Scientist: The target is a bacterial DUF6378 domain-containing protein: MKGKAMLRRAAAVVDARRALYGEPRRSMEAVAKRWSITLGYPVTPAQVVLCLIDLKLARLARDPHHTDSILDVAGYAAVLAEVTR

The starting nanobody, numbered sequentially along its chain, is: QVQLVESGGGSVQAGGSLRLSCAASGNVLALVRMGWFRQGPGKEREGVASINPVSGRTYYTDSVKGRFTISQDNAKNTIYLQMNSLKPEDTAMYFCAGTVSFLAGYLNPGDYDYWGRGTQVTVSS

Here is the predicted structure of the unmutated complex.
Amino acid sequence: MKGKAMLRRAAAVVDARRALYGEPRRSMEAVAKRWSITLGYPVTPAQVVLCLIDLKLARLARDPHHTDSILDVAGYAAVLAEVTR
Amino acid sequence: QVQLVESGGGSVQAGGSLRLSCAASGNVLALVRMGWFRQGPGKEREGVASINPVSGRTYYTDSVKGRFTISQDNAKNTIYLQMNSLKPEDTAMYFCAGTVSFLAGYLNPGDYDYWGRGTQVTVSS
């Protein structure tokens, strides 16, 4: 798959998930609140997104051909841009 | 949004063949997995076959391996299920489904977001 086609698909996935599950910012804020309680320390929405990217990079370190993780990294980068505005 | 429309169902005798089609429209690039599910009378919906539209990788439930083949035509945004050597136990309503979740199991109906209306397949002995 060409890189441009990957980015277009990532955009489509982000849009579909927004329609089904709501705005990514609100989801990341909710997760940050839960993780702050779990860790006993303030966690930001940006930190949540970065940790989710790290999870996908760990999978890609074992299998760089894992297309679903590649697509997720692209999608989470877009989400990171939204939550850091 | 994604719309899925099945066709190709019908009645056949045991040993016969059918080919199901599912045309996807709308935000089809969002689909990271598509598949076929079936529900027999009084039974729960079960996975039959699925395909990753990007990698082309396929998965089958054990009872259909060697008899059913899932395939795709990405130019038409369509997936197919070729069903050969049909048995009476294959009688069911067959549904096309799609998901935007990479966490979805390959054949778990609870993990799929979009569903067609279904097409009936009846196999008589």
């Amino acid at each position: 798959m060409k890189g441009k086609a990957m980015l277009r698909r990532a955009a489509a996935v982000v849009d579909a998930r927004r329609a089904l599950y709501g705005e990514p910012r609100r989801s990341m804020e909710a997760v940050a609140k839960r993780w702050s309680i779990t860790l006993g320390y303030p966690v930001t929405p940006a930190q949540v997104v970065l940790c989710l990217i790290d999870l996908k990079l760990a999978r890609l370190a074992r299998d760089p051909h894992h297309t679903d993780s590649i697509l997720d990294v692209a999608g989470y980068a877009a989400v990171l841009a939204e939550v850091t505005r | 949004q994604v719309q899925l429309v099945e066709s190709g169902g019908g009645s056949v005798q045991a040993g016969g063949s059918l080919r199901l089609s599912c045309a996807a429209s709308g935000n089809v690039l969002a689909l990271v997995r598509m598949g076929w599910f079936r529900q027999g009378p009084g039974k729960e919906r079960e996975g039959v076959a699925s395909i990753n539209p990007v990698s082309g990788r396929t998965y089958y439930t054990d009872s259909v391996k060697g008899r059913f083949t899932i395939s795709q035509d990405n130019a038409k945004n369509t997936i197919y299920l070729q069903m050969n050597s049909l048995k009476p136990e294959d009688t069911a309503m067959y549904f096309c489904a799609g998901t935007v979740s990479f966490l979805a199991g390959y054949l778990n109906p609870g993990d799929y977001d979009y569903w067609g209306r279904g097409t009936q397949v009846t196999v008589s002995s």

Where is the site?

Colleague: Mostly on the target's helices, from Arg8 to Tyr21 and around Lys56, Asp68 and Leu71. The starting nanobody has no reliable placement there. All structures and outcomes here are computed, not measured.

Scientist: Is the P53T/L103D/D113E variant a predicted improvement or a regression over the start?

Colleague: A large improvement, and it becomes the running best. The binder now settles into a defined position. Its Thr53, in CDR2, hydrogen-bonds to target Arg9. In CDR3, Asp103 forms a salt bridge with target Lys56, despite the like charge of nearby Asp72, while Glu113 rests against target Leu20 and hydrogen-bonds to Tyr21. The replacements arrive together, so none earns individual credit.

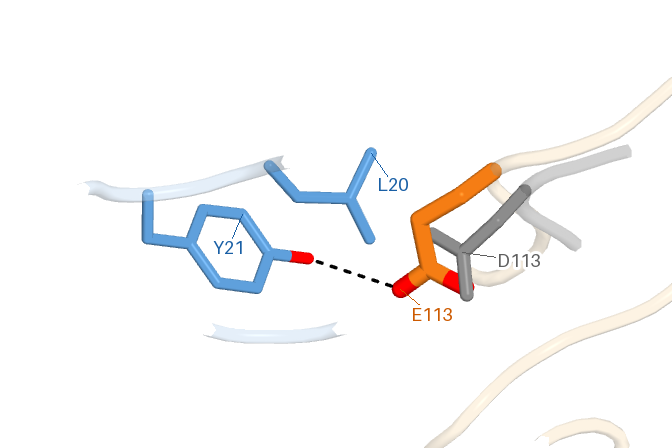
D113E beside Leu20 and Tyr21, with the old side chain gray, the new one orange and target residues blue. In every panel, a dashed line is a polar contact in that particular model; a bond that most other predictions lack is treated as absent in the text.

Scientist: Does F102Y sacrifice binding strength?

Colleague: Yes, predicted strength falls sharply. Phe102 in CDR3 lies against target Asp68 and Leu71, whereas tyrosine meets Val13, Asp72 and Tyr76 instead. The added hydroxyl may push the ring out of its preferred seat.

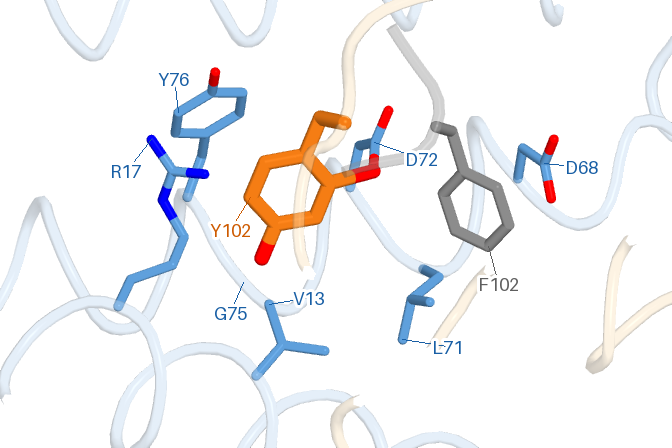
F102Y among target residues including Val13, Asp68, Leu71, Asp72 and Tyr76.

Scientist: Could you tell me whether L29T improves affinity?

Colleague: No, predicted affinity drops steeply. Leu29 in CDR1 hydrogen-bonds through its backbone to target Arg9, and with threonine the binder has no dependable placement. Threonine keeps those backbone atoms, so leucine's shape probably helps position the loop.

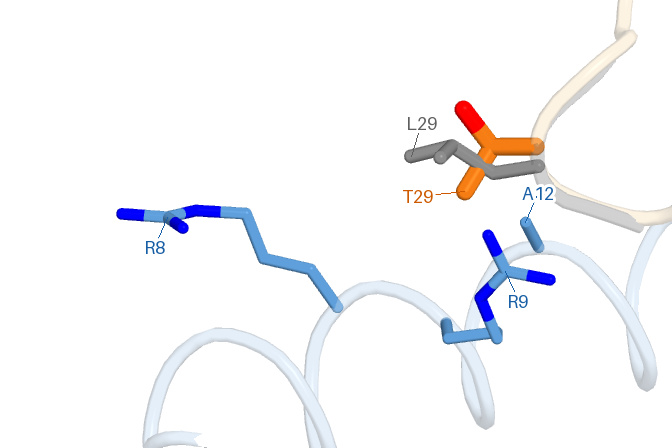
L29T near target Arg8, Arg9 and Ala12.

Scientist: Will Y114W let the binder engage the target more strongly?

Colleague: No, about as strongly in the prediction. Either aromatic side chain at this CDR3 position leans on target Leu20, so the larger ring seems to add little. Tyr114 stays.

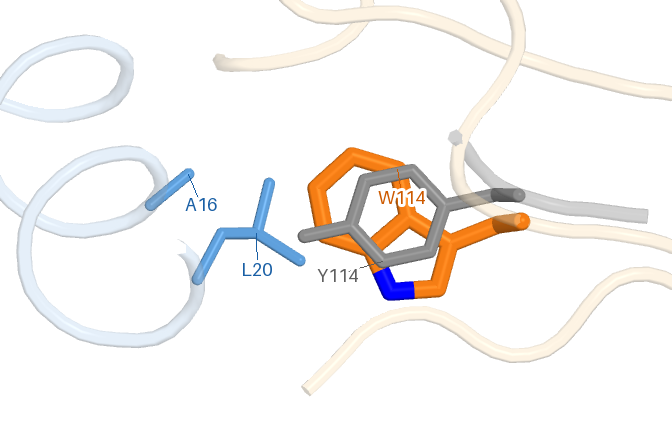
Y114W beside target Ala16 and Leu20.

Scientist: Does F102M make the binder stick better?

Colleague: No, it makes predicted binding worse, though less so than tyrosine. Methionine keeps phenylalanine's contacts with target Asp68 and Leu71 and adds Asp72. The binder also gains a salt bridge from Arg33 to Asp68 and a contact from Val54 to Met1. The contacts alone don't explain the decline, but a rigid, nonpolar ring may fit better than a flexible chain.

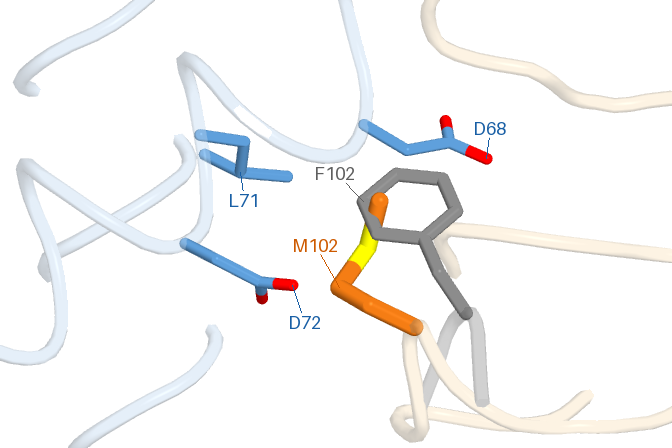
F102M with target Asp68, Leu71 and Asp72.

Scientist: Rank T53Y against the running best: which binds more strongly?

Colleague: The running best, by a wide predicted margin. Thr53 makes backbone and side-chain hydrogen bonds with target Arg9, which tyrosine only grazes. Its hydroxyl sits at the end of a bulky ring, probably too far out to substitute.

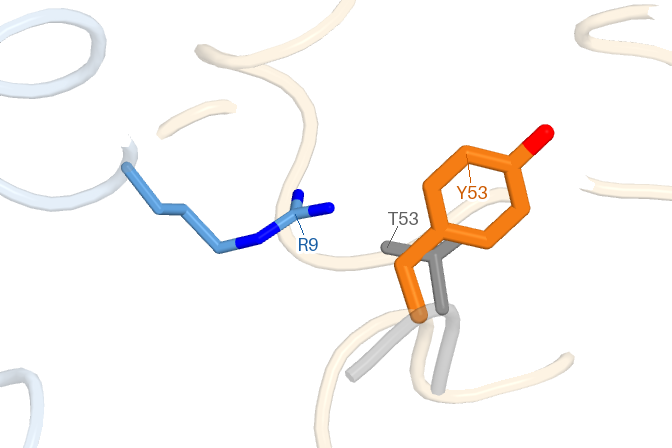
T53Y beside target Arg9.

Scientist: Is V100D an improvement or a regression?

Colleague: A large predicted regression. Val100 in CDR3 nestles against target Arg17. Aspartate keeps that contact and adds Ala16 and a salt bridge to Arg17. Stripping water from a carboxylate may cost more here than the ion pair repays.

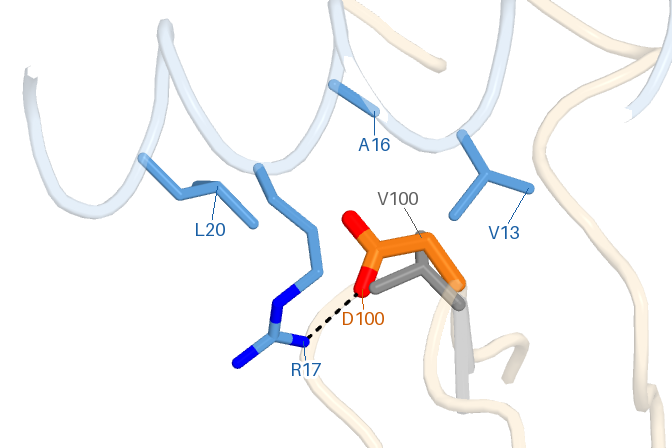
V100D near target Val13, Ala16, Arg17 and Leu20.

Scientist: Does N27H/L29T/S55D sacrifice binding strength?

Colleague: Yes, heavily, according to the prediction. In the running best, Asn27 in CDR1 hydrogen-bonds to the backbone of target Ala12, Leu29 bonds to Arg9, and Ser55 in CDR2 skims Thr67. The variant finds no convincing position. L29T alone has that effect, so the other replacements can't be judged.

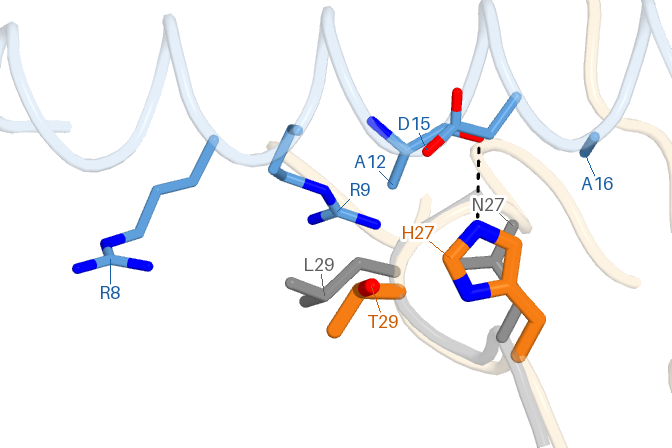
N27H and L29T near target Arg8, Arg9, Ala12, Asp15 and Ala16.

Scientist: Can you say whether V32L improves affinity?

Colleague: Yes, predicted affinity improves, making this the running best. Val32 in CDR1 hardly reaches target Arg9 and Val13, while the longer leucine settles against Val13, plausibly filling a nonpolar gap. The binder's Ala30 also gains contact with Val13, and its Val54 with Met1.

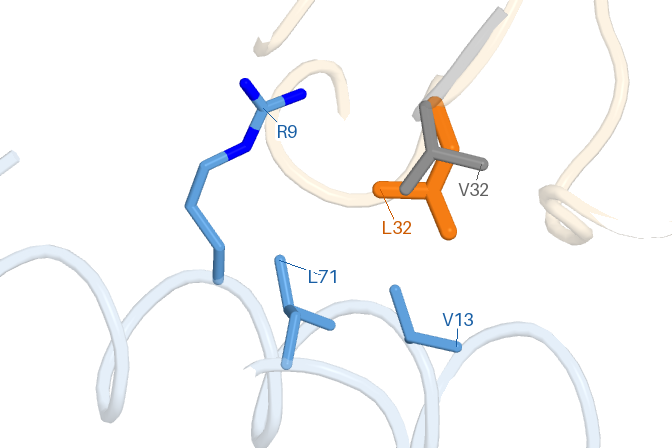
V32L with target Arg9, Val13 and Leu71.

Scientist: Will L29F let the binder engage more strongly?

Colleague: No, the prediction is much weaker engagement. The backbone hydrogen bond to target Arg9 survives, but leucine's packing against Arg9 gives way to phenylalanine's against Arg8. Together with the threonine result, that suggests leucine's particular shape matters.

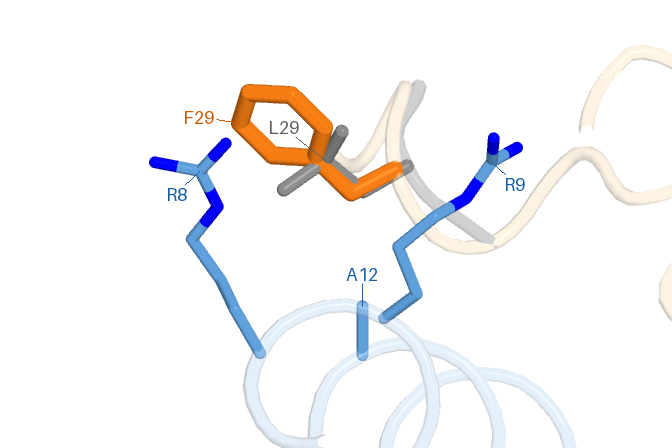
L29F near target Arg8, Arg9 and Ala12.

Scientist: Does V54R make it stick better?

Colleague: No, predicted binding is far worse. Val54 in CDR2 tucks against target Met1, Arg9 and Thr67, and with arginine the binder's placement becomes uncertain. A long, positive side chain may crowd this spot and repel Arg9.

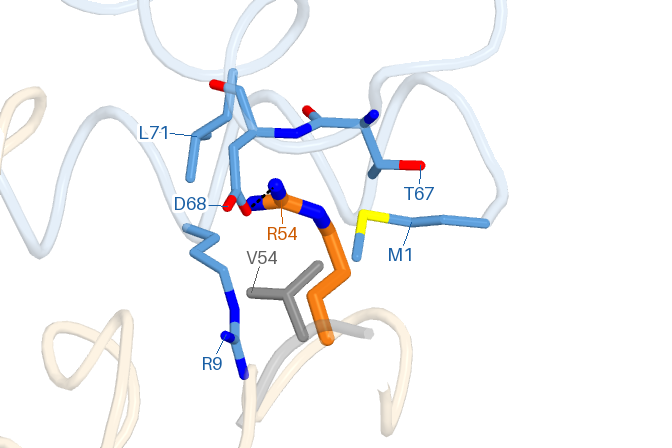
V54R among target Met1, Arg9, Thr67, Asp68 and Leu71.

Scientist: Which binds more strongly, A30V/N52Q/Y114L or the running best?

Colleague: The running best appears far stronger in the prediction. Its Ala30 in CDR1 fits against target Ala12 and Val13, Asn52 in CDR2 hydrogen-bonds to Asp68, and Tyr114 covers Leu20. The variant has no trustworthy placement. Extra bulk at 30, extra length at 52 or the lost ring at 114 could each contribute.

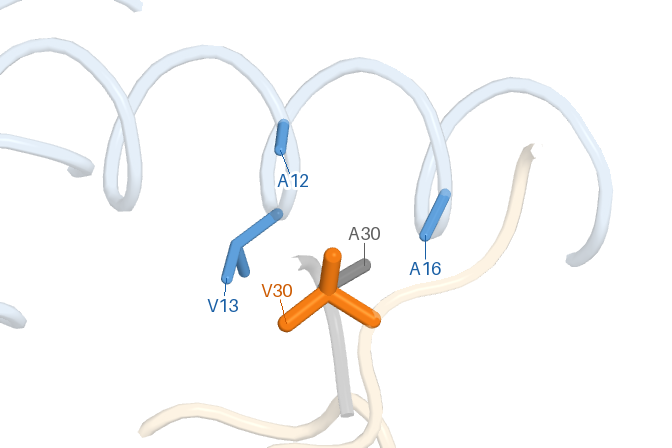
A30V facing target Ala12, Val13 and Ala16.

Scientist: In terms of binding, is T99S an improvement or a regression?

Colleague: A predicted improvement, and the new running best. Neither threonine nor serine at this CDR3 position keeps steady contact with the target, so contacts don't explain it. Dropping a methyl group might help the loop settle.

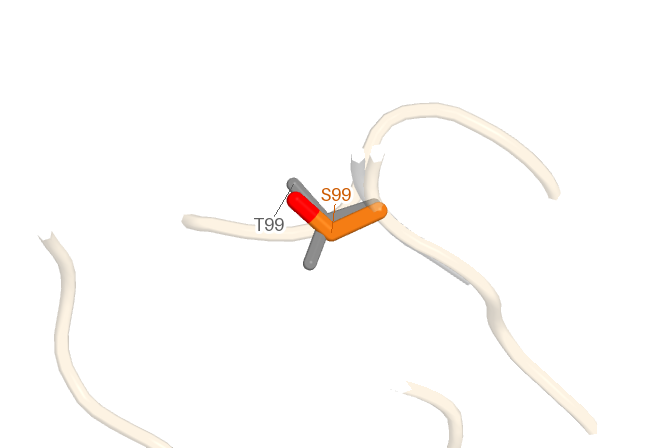
T99S, with no target residue close enough to be drawn.

Scientist: Does A30G sacrifice binding strength?

Colleague: Yes, the predicted loss is large. Alanine's methyl group sits against target Ala12 and Val13, whereas glycine just brushes them and Ala16. The binder's Val54 also loses target Met1. Glycine probably leaves a gap and loosens CDR1.

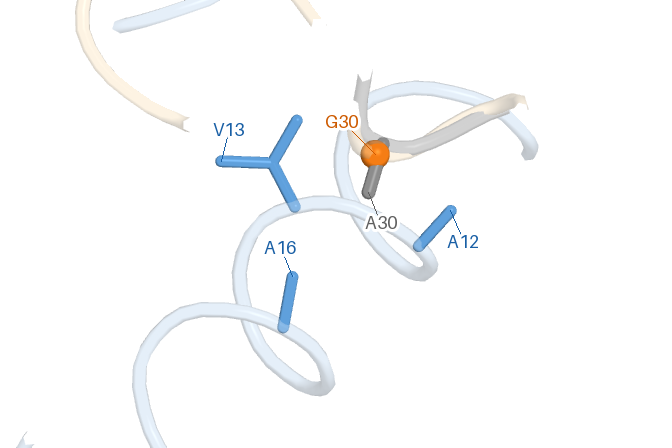
A30G facing target Ala12, Val13 and Ala16.

Scientist: Could you tell me whether V54W improves affinity?

Colleague: No, predicted affinity falls a long way. Tryptophan retains valine's contacts with target Met1 and Thr67 and adds Met6 and Arg9. Since arginine also fares badly, the position seems to suit a compact side chain, even when a large one touches more.

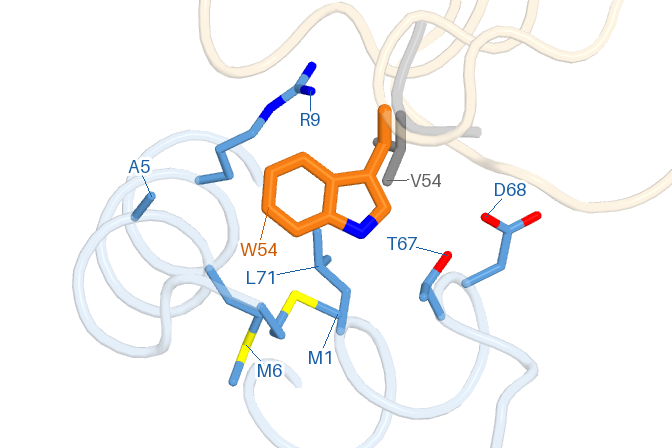
V54W among target residues including Met1, Met6, Arg9 and Thr67.

Scientist: Will N52G let the binder engage more strongly?

Colleague: No, much less strongly in the prediction. Glycine gives up asparagine's hydrogen bond to target Asp68. The binder's Arg33 and Ser55 bond to Asp68 instead, and its Arg57 pairs with Asp63. However, binder Asn27 loses target Ala12, Ala30 loses Val13, and Phe102 loses Asp68. Asn52 apparently helps hold the wider interface in register.

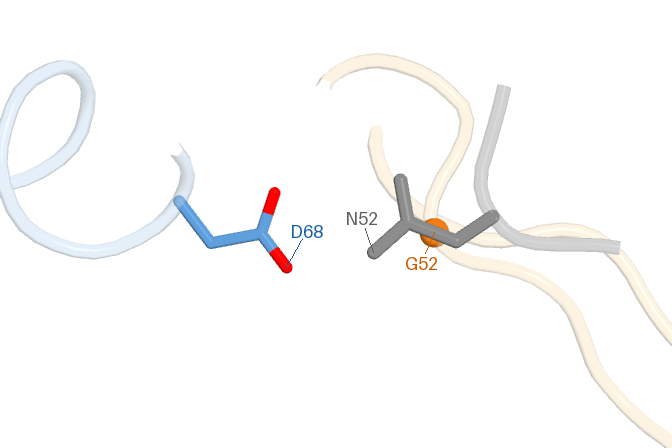
N52G beside target Asp68.

Scientist: Which design comes out best overall?

Colleague: The one carrying V32L/P53T/T99S/L103D/D113E, with a confidently modelled interface and far better predicted binding than the start: QVQLVESGGGSVQAGGSLRLSCAASGNVLALLRMGWFRQGPGKEREGVASINTVSGRTYYTDSVKGRFTISQDNAKNTIYLQMNSLKPEDTAMYFCAGSVSFDAGYLNPGDYEYWGRGTQVTVSS

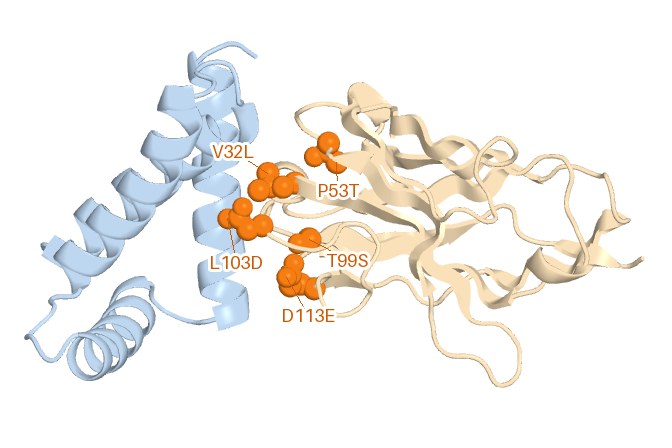
The final complex, target pale blue and binder pale orange, with side chains that differ from the start as orange spheres.

Scientist: What does this target want from a binder?

Colleague: The predictions favor close-fitting nonpolar side chains along the target's helix: binder Leu29 against Arg9, Ala30 against Ala12 and Val13, Leu32 against Val13, and Val100 against Ala16 and Arg17. Target Leu20 meets Glu113 and accepts either tyrosine or tryptophan at 114. Elsewhere they favor compact Val54 against target Met1 and Thr67, Phe102 against Asp68 and Leu71, and serine at 99, away from the target.

Among polar contacts, they favor Thr53 bonding to target Arg9 and Asn52 to Asp68. The binder's Leu29 and Leu31 backbones also hold Arg9, Asn27 bonds to the Ala12 backbone, and Asp103 pairs with Lys56, though those bonds are not tested separately.

They argue against bulky side chains at binder positions 53 and 54, threonine or phenylalanine at 29, glycine at 30 or 52, aspartate at 100, and tyrosine or methionine at 102. An extra contact or salt bridge is no guarantee of better predicted binding.